Reshaping a nanobody against a T9SS domain protein

The target is a T9SS C-terminal target domain-containing protein from Ignavibacteria, possibly a single domain of it: MQFEFALEQNYPNPFNPVTTINFTLPNVGTTHELSQQAKLTVYNLLGQEVRTLVNEAKPAGSYQIQFDASDLPSGIYFYSLTYGNHIQTRKLALLK

The starting binder is a nanobody: QVQLQESGGGLVQAGGSLRLSCAASGRTSSLLVMGWFRKAPGKEREFVAAIILSTDTIYYADSVKGRFAFSRDNAKNTVYLQMNSLKPEDTAVYYCVALDDSNDEYPLGNFYDYWGQGTQVTVSS

Structure prediction before any mutation:
């Protein structure tokens, strides 16, 4: 099965205090069972890391994670997904 | 689609003050955040301050809190950074930045959509 790198917009957005993030990790090399380090990190407007949601080796595939921001103040945050040479960032809005 | 124009940089002695301005023009109605970064030689770009335009919530880097004050003029799409008690460590090119609400993704890992050309601030000892 062939997967493409994708980071989806969180849902709901704005959110309070839990949102869902869906992402897809692409095949590594010619076999779909190889893994690379996947990192999904949340940053504040200052660019400071405030949460790491994923930091582990993952094979190609589709994934879903929940982000519970009950300990963070209302505001705008960025979430970035990295996997090998791939990187993508999106923004989300926390409205408590 | 949005242009940012900084002004107000210059040379000042330590302990002095400068006021930076950044005027936004173009399709500004969807801007969500305006702010400032700085870049000193041999250092990474560093966040300085930002405002969420809908709520007027202001954020400062720890290194500038109590010395810098952020403000804006909504009628002119302009933000200001009042820099007081300047130190030689504040020497940098200061960039105005903006975040567009209409942009849903950042494929190169950038956090801010628009960057000005920069204005030099030099603080002598």
């Amino acid at each position: 099965m062939q997967f493409e790198f994708a980071l989806e917009q969180n849902y709901p957005n704005p959110f309070n205090p839990v949102t869902t993030i869906n992402f897809t990790l692409p095949n590594v090399g010619t076999t779909h069972e190889l893994s690379q380090q996947a990192k999904l990190t949340v940053y504040n407007l200052l660019g400071q890391e405030v949460r790491t949601l994923v930091n582990e080796a993952k094979p190609a595939g589709s994934y879903q994670i929940q982000f519970d921001a009950s300990d963070l103040p209302s505001g705008i945050y960025f979430y970035s997904l990295t996997y090998g040479n791939h990187i993508q960032t999106r923004k989300l809005a926390l409205l408590k | 689609q949005v242009q940012l124009q900084e002004s107000g940089g210059g040379l000042v002695q330590a302990g002095g003050s400068l006021r930076l301005s950044c005027a936004a023009s173009g399709r500004t109605s969807s801007l969500l955040v305006m702010g400032w970064f700085r870049k000193a030689p041999g250092k990474e770009r560093e966040f300085v301050a930002a405002i969420i335009l809908s709520t007027d919530t202001i954020y400062y880097a720890d290194s500038v809190k109590g010395r810098f004050a952020f403000s804006r003029d909504n009628a002119k799409n302009t933000v200001y950074l009042q820099m007081n008690s300047l130190k030689p460590e504040d020497t940098a090119v200061y960039y105005c930045v903006a975040l567009d609400d209409s942009n849903d993704e950042y494929p190169l890992g950038n956090f801010y959509d628009y960057w000005g050309q920069g204005t030099q601030v030099t603080v002598s000892s």

The site has two parts. Target loop residues Leu45 and Leu46 and strand residues Tyr43, Ile76 and Phe78 offer a largely hydrophobic surface, while the strand from Ile87 to Lys91 offers backbone hydrogen bonds and positive charge. Numbering is sequential along each chain rather than by an antibody scheme, and changes are always in the binder. All structures and binding outcomes here come from computer prediction, not measurement. Each variant is built on and compared with the baseline, the best design so far.

1. What happens with glycine in place of Asp56 and histidine in place of Tyr106? Asp56 in CDR2 has no steady contact, while Tyr106 in CDR3 pairs backbones with target Thr89 and hydrogen-bonds to Lys91. Result: predicted affinity is higher, and both changes enter the baseline. His106 keeps those bonds and adds packing on target Arg90 and Lys91. The smaller ring may fit the strand better, though Gly56, still without contacts, could also contribute.

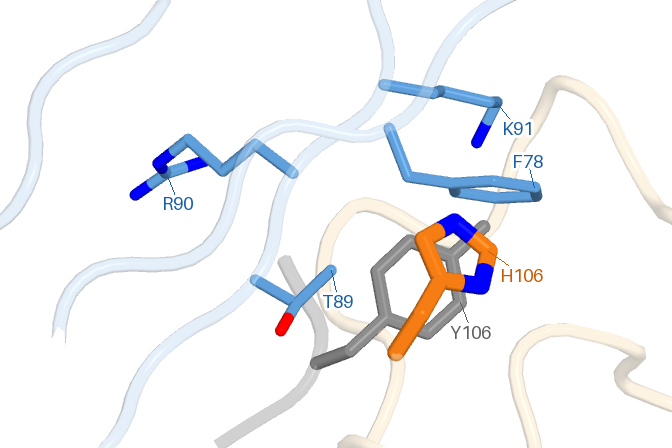
Histidine in place of Tyr106 near target Thr89, Arg90 and Lys91, with the old side chain gray, the new one orange and target residues blue. Throughout, dashed lines are the polar contacts of just the one model drawn; a bond that most other predictions lack is treated as absent in the text.

2. How about leucine in place of Val33, aspartate in place of Asn103, tyrosine in place of Glu105 and arginine in place of His106? Val33 in CDR1 touches target Leu45; the others meet target Lys91, Gln88 and the Thr89–Lys91 stretch, respectively. Result: the variant underperforms badly in silico. Asp103 gains a salt bridge to target Arg90, but Arg106 loses the backbone pairing and brings positive charge near Lys91, a plausible cost.

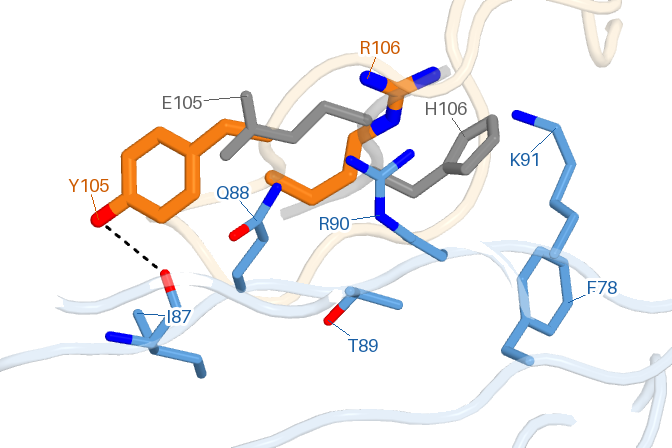
Arginine in place of His106 and tyrosine in place of Glu105, along target Ile87 to Lys91.

3. What about aspartate in place of Glu105 and arginine in place of Gly109? Glu105 rests on target Gln88, and Gly109 makes no lasting contact. Result: this pair outperforms in silico and is carried forward. Asp105 stays on Gln88 and adds a hydrogen bond to the target Thr89 backbone, which its shorter reach may favor. Arg109 finds no steady partner yet remains a possible contributor.

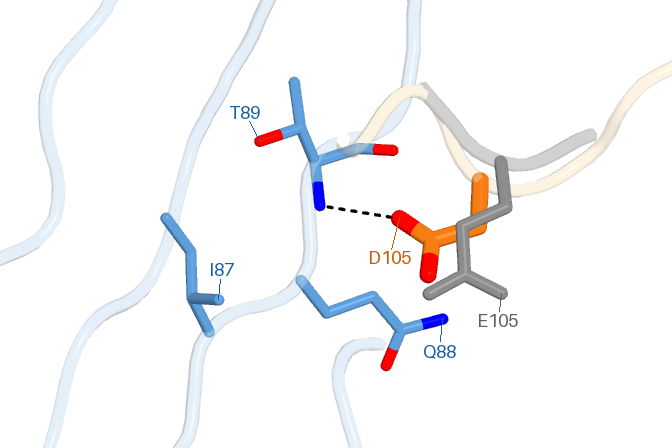
Aspartate in place of Glu105, beside target Ile87, Gln88 and Thr89.

4. How does CDR3 take aspartate in place of Asn103 and glycine in place of Pro107? Asn103 makes a backbone hydrogen bond with target Lys91; Pro107 has no steady contact. Result: predicted affinity is much lower. Asp103 bonds to target Arg90 instead, and binder Ser102 takes over from Asp101 at Lys91, suggesting that the loop has slipped along the strand.

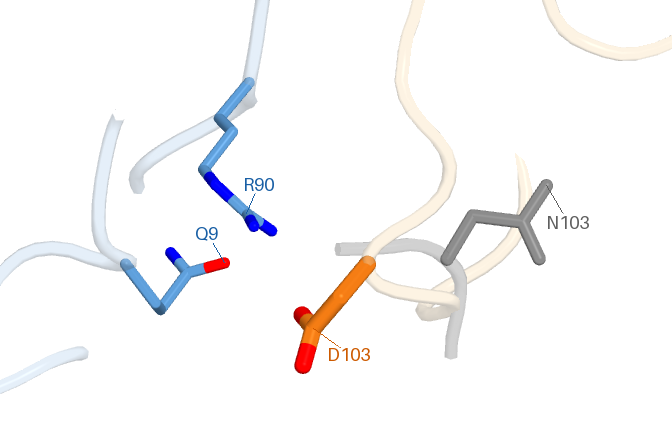
Aspartate in place of Asn103 near target Gln9 and Arg90, with the old binder laid onto the new pose.

5. And aspartate in place of Asn103 with proline in place of Asn110? Of the two, only Asn103 holds the target, at Lys91. Result: the variant underperforms in silico. Asp103 merely grazes target Gln9 and Arg90, Pro110 has no steady contact, and binder Asp101 again lets go of Lys91. The recurring aspartate is the likelier cause.

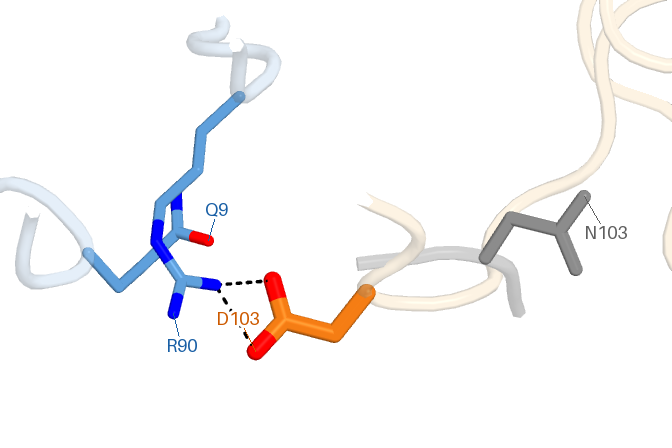
Aspartate in place of Asn103, with target Gln9 and Arg90.

6. What comes of isoleucine in place of Leu31, in CDR1, and glycine in place of Pro107? Neither original touches the target consistently. Result: predicted affinity is about the same, so the baseline stays. Gly107 only brushes target Ile87 and Thr89. Its apparent tolerance here points to Asp103 as the trouble in variant 4.

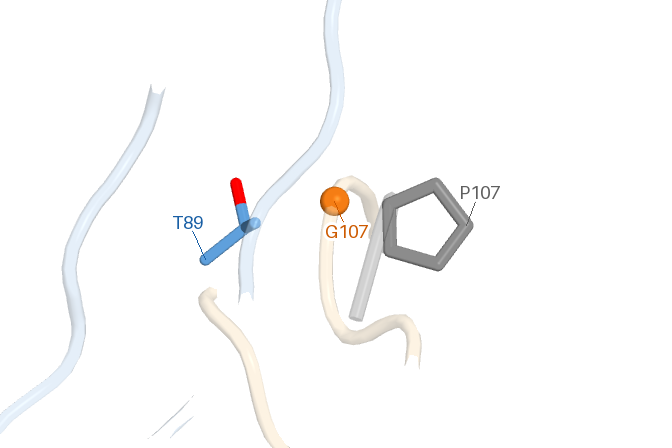
Glycine in place of Pro107, next to target Thr89.

7. What follows from asparagine in place of Asp101, phenylalanine in place of Asp104, serine in place of Asp105 and phenylalanine in place of Tyr112? The aspartates line the target strand from Gln88 to Lys91, and Tyr112 hydrogen-bonds to the target Leu45 backbone. Result: predicted affinity falls sharply. Phe104 and Ser105 find new packing, but Asn101 loses its hold and Phe112 lacks the hydroxyl for the Leu45 bond. Removing three negative charges beside a basic strand may also hurt.

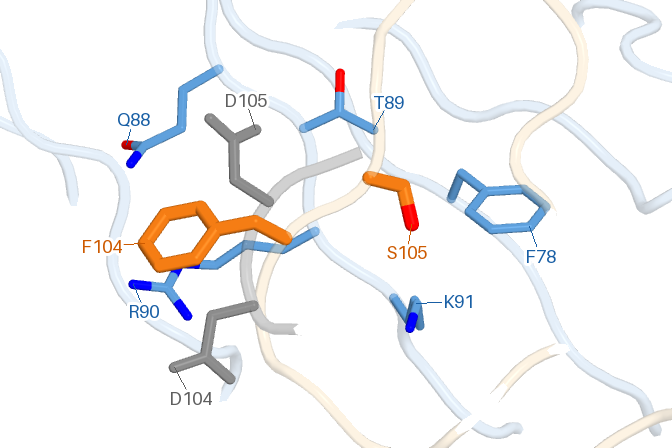
Serine in place of Asp105 and phenylalanine in place of Asp104, near target Phe78 and Gln88 to Lys91.

8. What do isoleucine in place of Leu99 and valine in place of Phe111 do? Both CDR3 residues lie against target Phe78, and Phe111 also covers Tyr43 and Thr89. Result: the variant underperforms by a wide margin in silico. Ile99 keeps Phe78, but Val111 no longer reaches Tyr43, and binder Asp101 and Asp105 lose their strand bonds. Valine is probably too small for this surface.

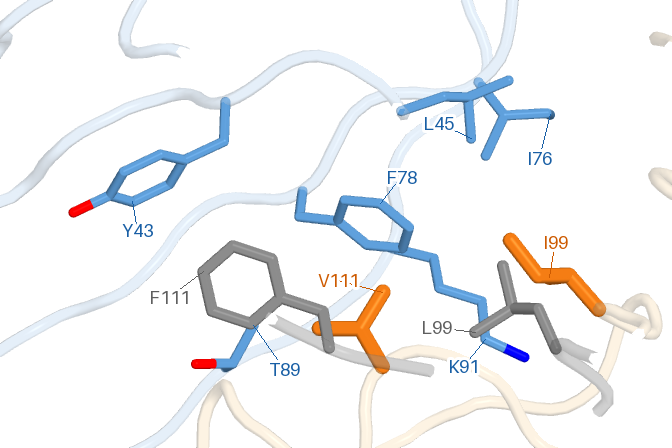
Isoleucine in place of Leu99 and valine in place of Phe111, around target Tyr43, Phe78 and Thr89.

9. How do asparagine in place of Ile52, glycine in place of Asn103, serine in place of Asp104 and leucine in place of Phe111 fare? Ile52 in CDR2 sits on target Leu45 and Ile76, residues 103 and 104 follow the strand, and Phe111 spans Tyr43, Phe78 and Thr89. Result: predicted affinity is far lower. Polar Asn52 leaves the patch and Leu111 retains only Phe78, so lost hydrophobic packing is a likely factor.

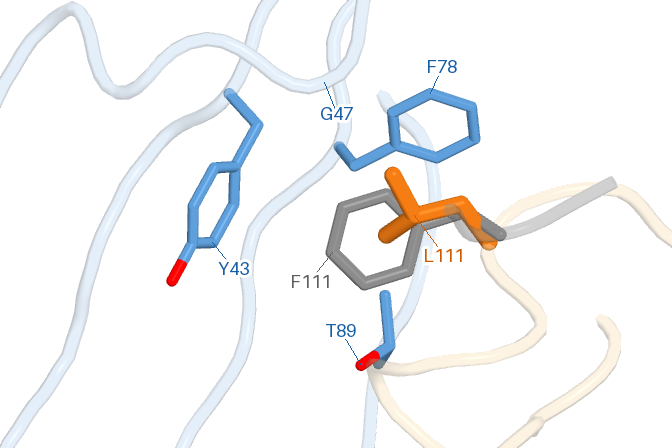
Leucine in place of Phe111, among target Tyr43, Gly47, Phe78 and Thr89.

10. What of tyrosine in place of Ile52, valine in place of Tyr59, tyrosine in place of Asp104 and threonine in place of Tyr112? Ile52, Tyr59 and Tyr112 surround target Leu45, while Asp104 skims Thr89 and Arg90. Result: the variant heavily underperforms in silico. The model cannot place it reliably, so contacts offer no explanation, though three neighbors of Leu45 change at once.

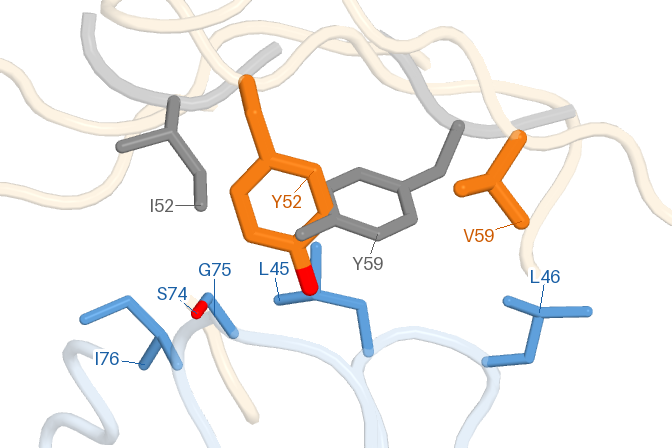
Tyrosine in place of Ile52 and valine in place of Tyr59, near target Leu45, Leu46 and Ile76.

11. What happens with aspartate in place of Thr55, threonine in place of Ser102, glycine in place of Pro107 and proline in place of Asn110? None of the originals has a steady target contact. Result: predicted affinity is higher, and all four join the baseline. Gly107 makes a backbone hydrogen bond to target Thr89, binder Asp104 gains a backbone bond to Gln88 and a salt bridge to Arg90, and binder Leu108 packs on Ile87. CDR3 seems to settle better along the strand. Gly107 and Pro110 each appeared earlier without a gain, so the combination may matter.

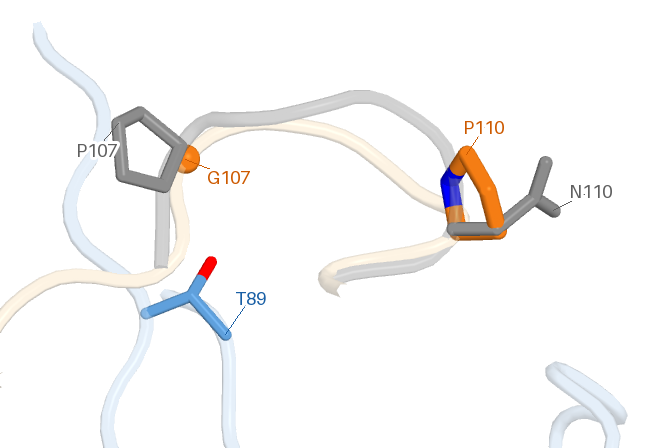
Glycine in place of Pro107 and proline in place of Asn110, with target Thr89.

12. How about lysine in place of Asp101, arginine in place of Asn103, proline in place of Asp105 and proline in place of Phe111? The first two bond to target Lys91, Asp105 bonds to Thr89, and Phe111 covers the aromatic patch. Result: predicted affinity drops steeply. No dependable pose emerges; positive charges near Lys91 and the lost ring are both plausible causes.

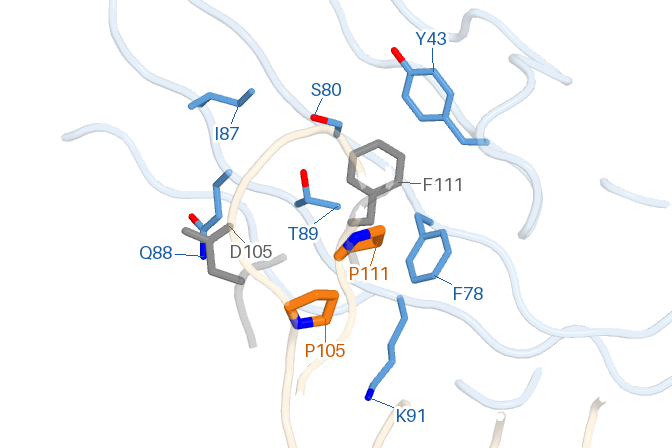
Proline in place of both Phe111 and Asp105, near target Tyr43, Phe78, Gln88 and Thr89.

13. What do phenylalanine in place of Ile52 and tyrosine in place of Asp105 bring? Ile52 touches target Leu45 and Ile76, and Asp105 engages Gln88 and Thr89. Result: the variant greatly underperforms in silico. Its placement is uncertain, so crowding by either ring is only a guess.

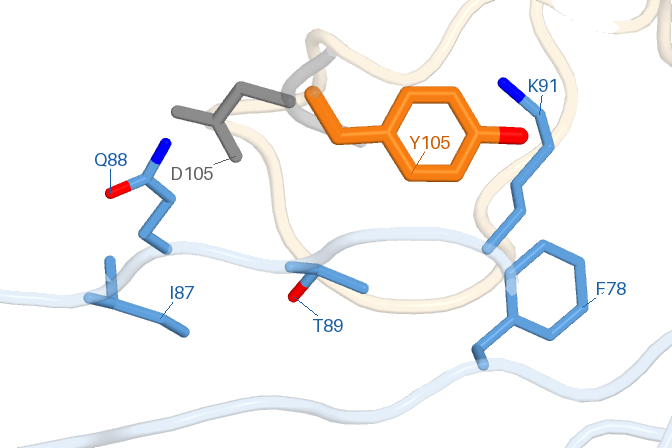
Tyrosine in place of Asp105, near target Phe78, Gln88 and Thr89.

14. What about histidine in place of Tyr59 and methionine in place of Phe111? Tyr59 lies on target Leu45 and Leu46, and Phe111 on Tyr43, Phe78 and Thr89. Result: predicted affinity is much lower. Met111 keeps all three partners, but His59 hardly reaches the leucines, and binder Asp104 and Asp105 lose strand hydrogen bonds. Either change could be responsible.

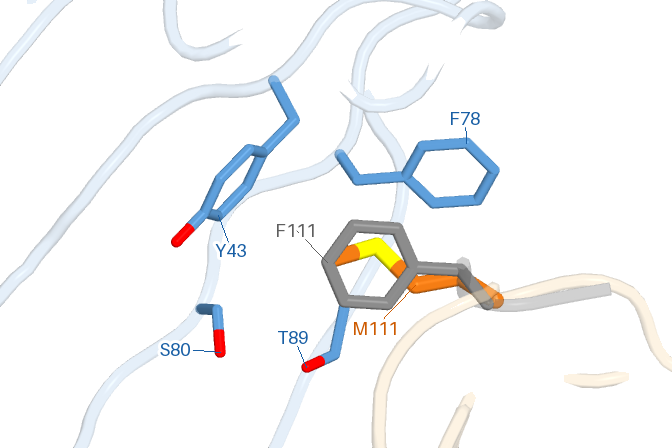
Methionine in place of Phe111, among target Tyr43, Phe78, Ser80 and Thr89.

15. How does the binder respond to asparagine in place of Asp100 and aspartate in place of Tyr112? Asp100 grazes target Lys91, and Tyr112 bonds to the Leu45 backbone. Result: it underperforms severely in silico. Without a trustworthy pose the cause is open, although a short, charged aspartate seems ill suited to replace tyrosine beside a leucine.

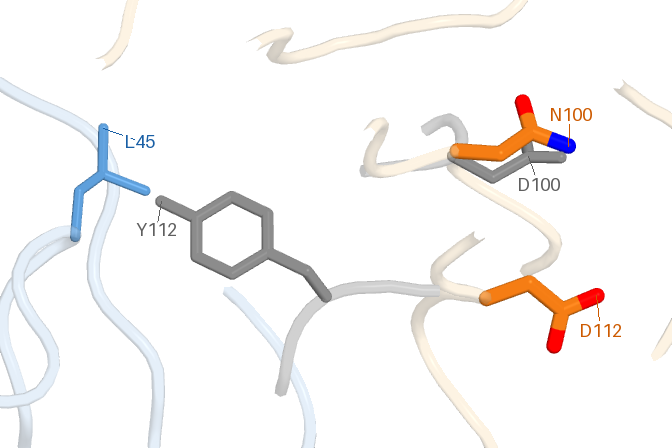
Asparagine in place of Asp100 and aspartate in place of Tyr112, with target Leu45 and the variant laid onto the earlier design's pose.

16. What comes of glycine in place of Asp105 and arginine in place of His106? Both originals bond to target Thr89, and His106 also contacts Phe78, Arg90 and Lys91. Result: predicted affinity is far lower. Gly105 takes over the backbone pairing with Thr89, while Arg106 only brushes Gln88. As in variant 2, arginine appears unable to fill histidine's role on this basic strand.

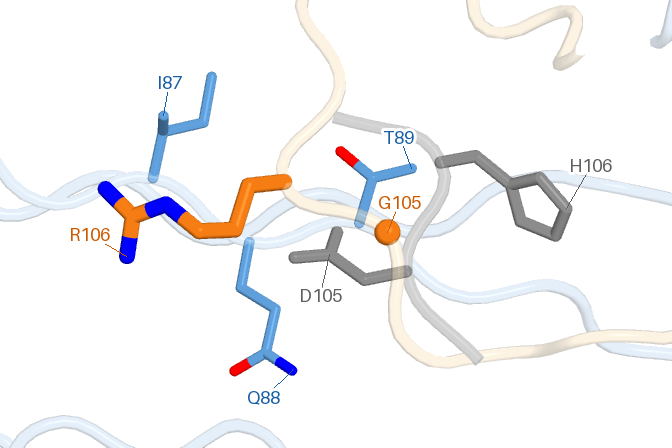
Arginine in place of His106 and glycine in place of Asp105 near target Ile87 to Thr89, with the old binder laid onto the new pose.

17. And serine in place of Asp105 with phenylalanine in place of Leu108? Asp105 holds target Gln88 and Thr89, and Leu108 rests on Ile87. Result: the variant underperforms substantially in silico. Phe108 keeps Ile87, but Ser105 moves into contacts typical of His106, and binder Asp101 and Asn103 lose target Lys91. The loop seems to shift despite serine's many new contacts.

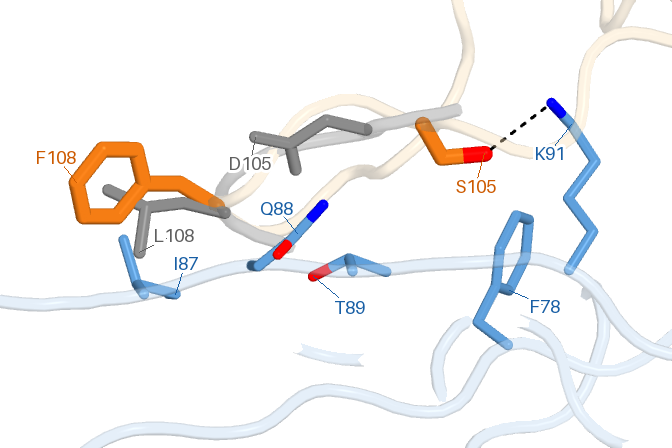
Serine in place of Asp105 and phenylalanine in place of Leu108, near target Phe78, Ile87, Thr89 and Lys91.

The best design is variant 11, which also carries the changes from variants 1 and 3. It has a confidently modelled interface and far outperforms the start in silico: QVQLQESGGGLVQAGGSLRLSCAASGRTSSLLVMGWFRKAPGKEREFVAAIILSDGTIYYADSVKGRFAFSRDNAKNTVYLQMNSLKPEDTAVYYCVALDDTNDDHGLRPFYDYWGQGTQVTVSS

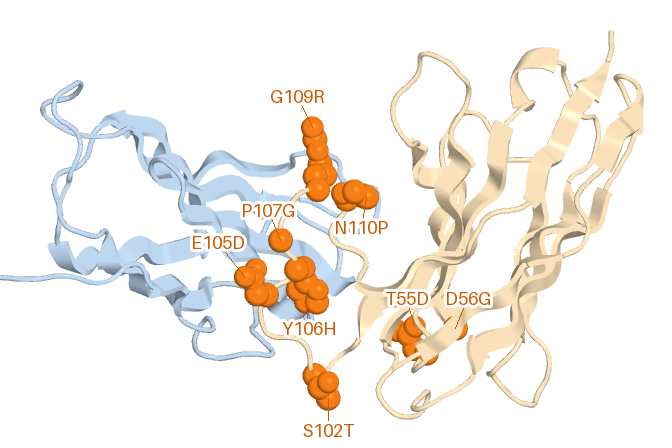
The final complex, with the target pale blue, the binder pale orange and side chains that differ from the start as orange spheres.

What does this target want? Around its Leu45, Leu46 and Ile76, the predictions favor hydrophobic binder residues: Leu32, Val33, Phe47, a branched Ile52 and an aromatic Tyr59, with the Tyr112 hydroxyl bonding to the Leu45 backbone. Over target Tyr43 and Phe78, they favor the full ring of Phe111, with Leu99 also on Phe78.

Along the target's Ile87–Lys91 strand, they favor a CDR3 held in register: Asp101 and a neutral Asn103 at Lys91, acidic Asp104 at Arg90, short Asp105, compact His106 and flexible Gly107 at Thr89, and Leu108 on Ile87. They argue against positive charge facing Lys91, aspartate at 103, and replacing Ile52, Asp105, Phe111 or Tyr112. Because every variant combines changes, these preferences are inferences from patterns.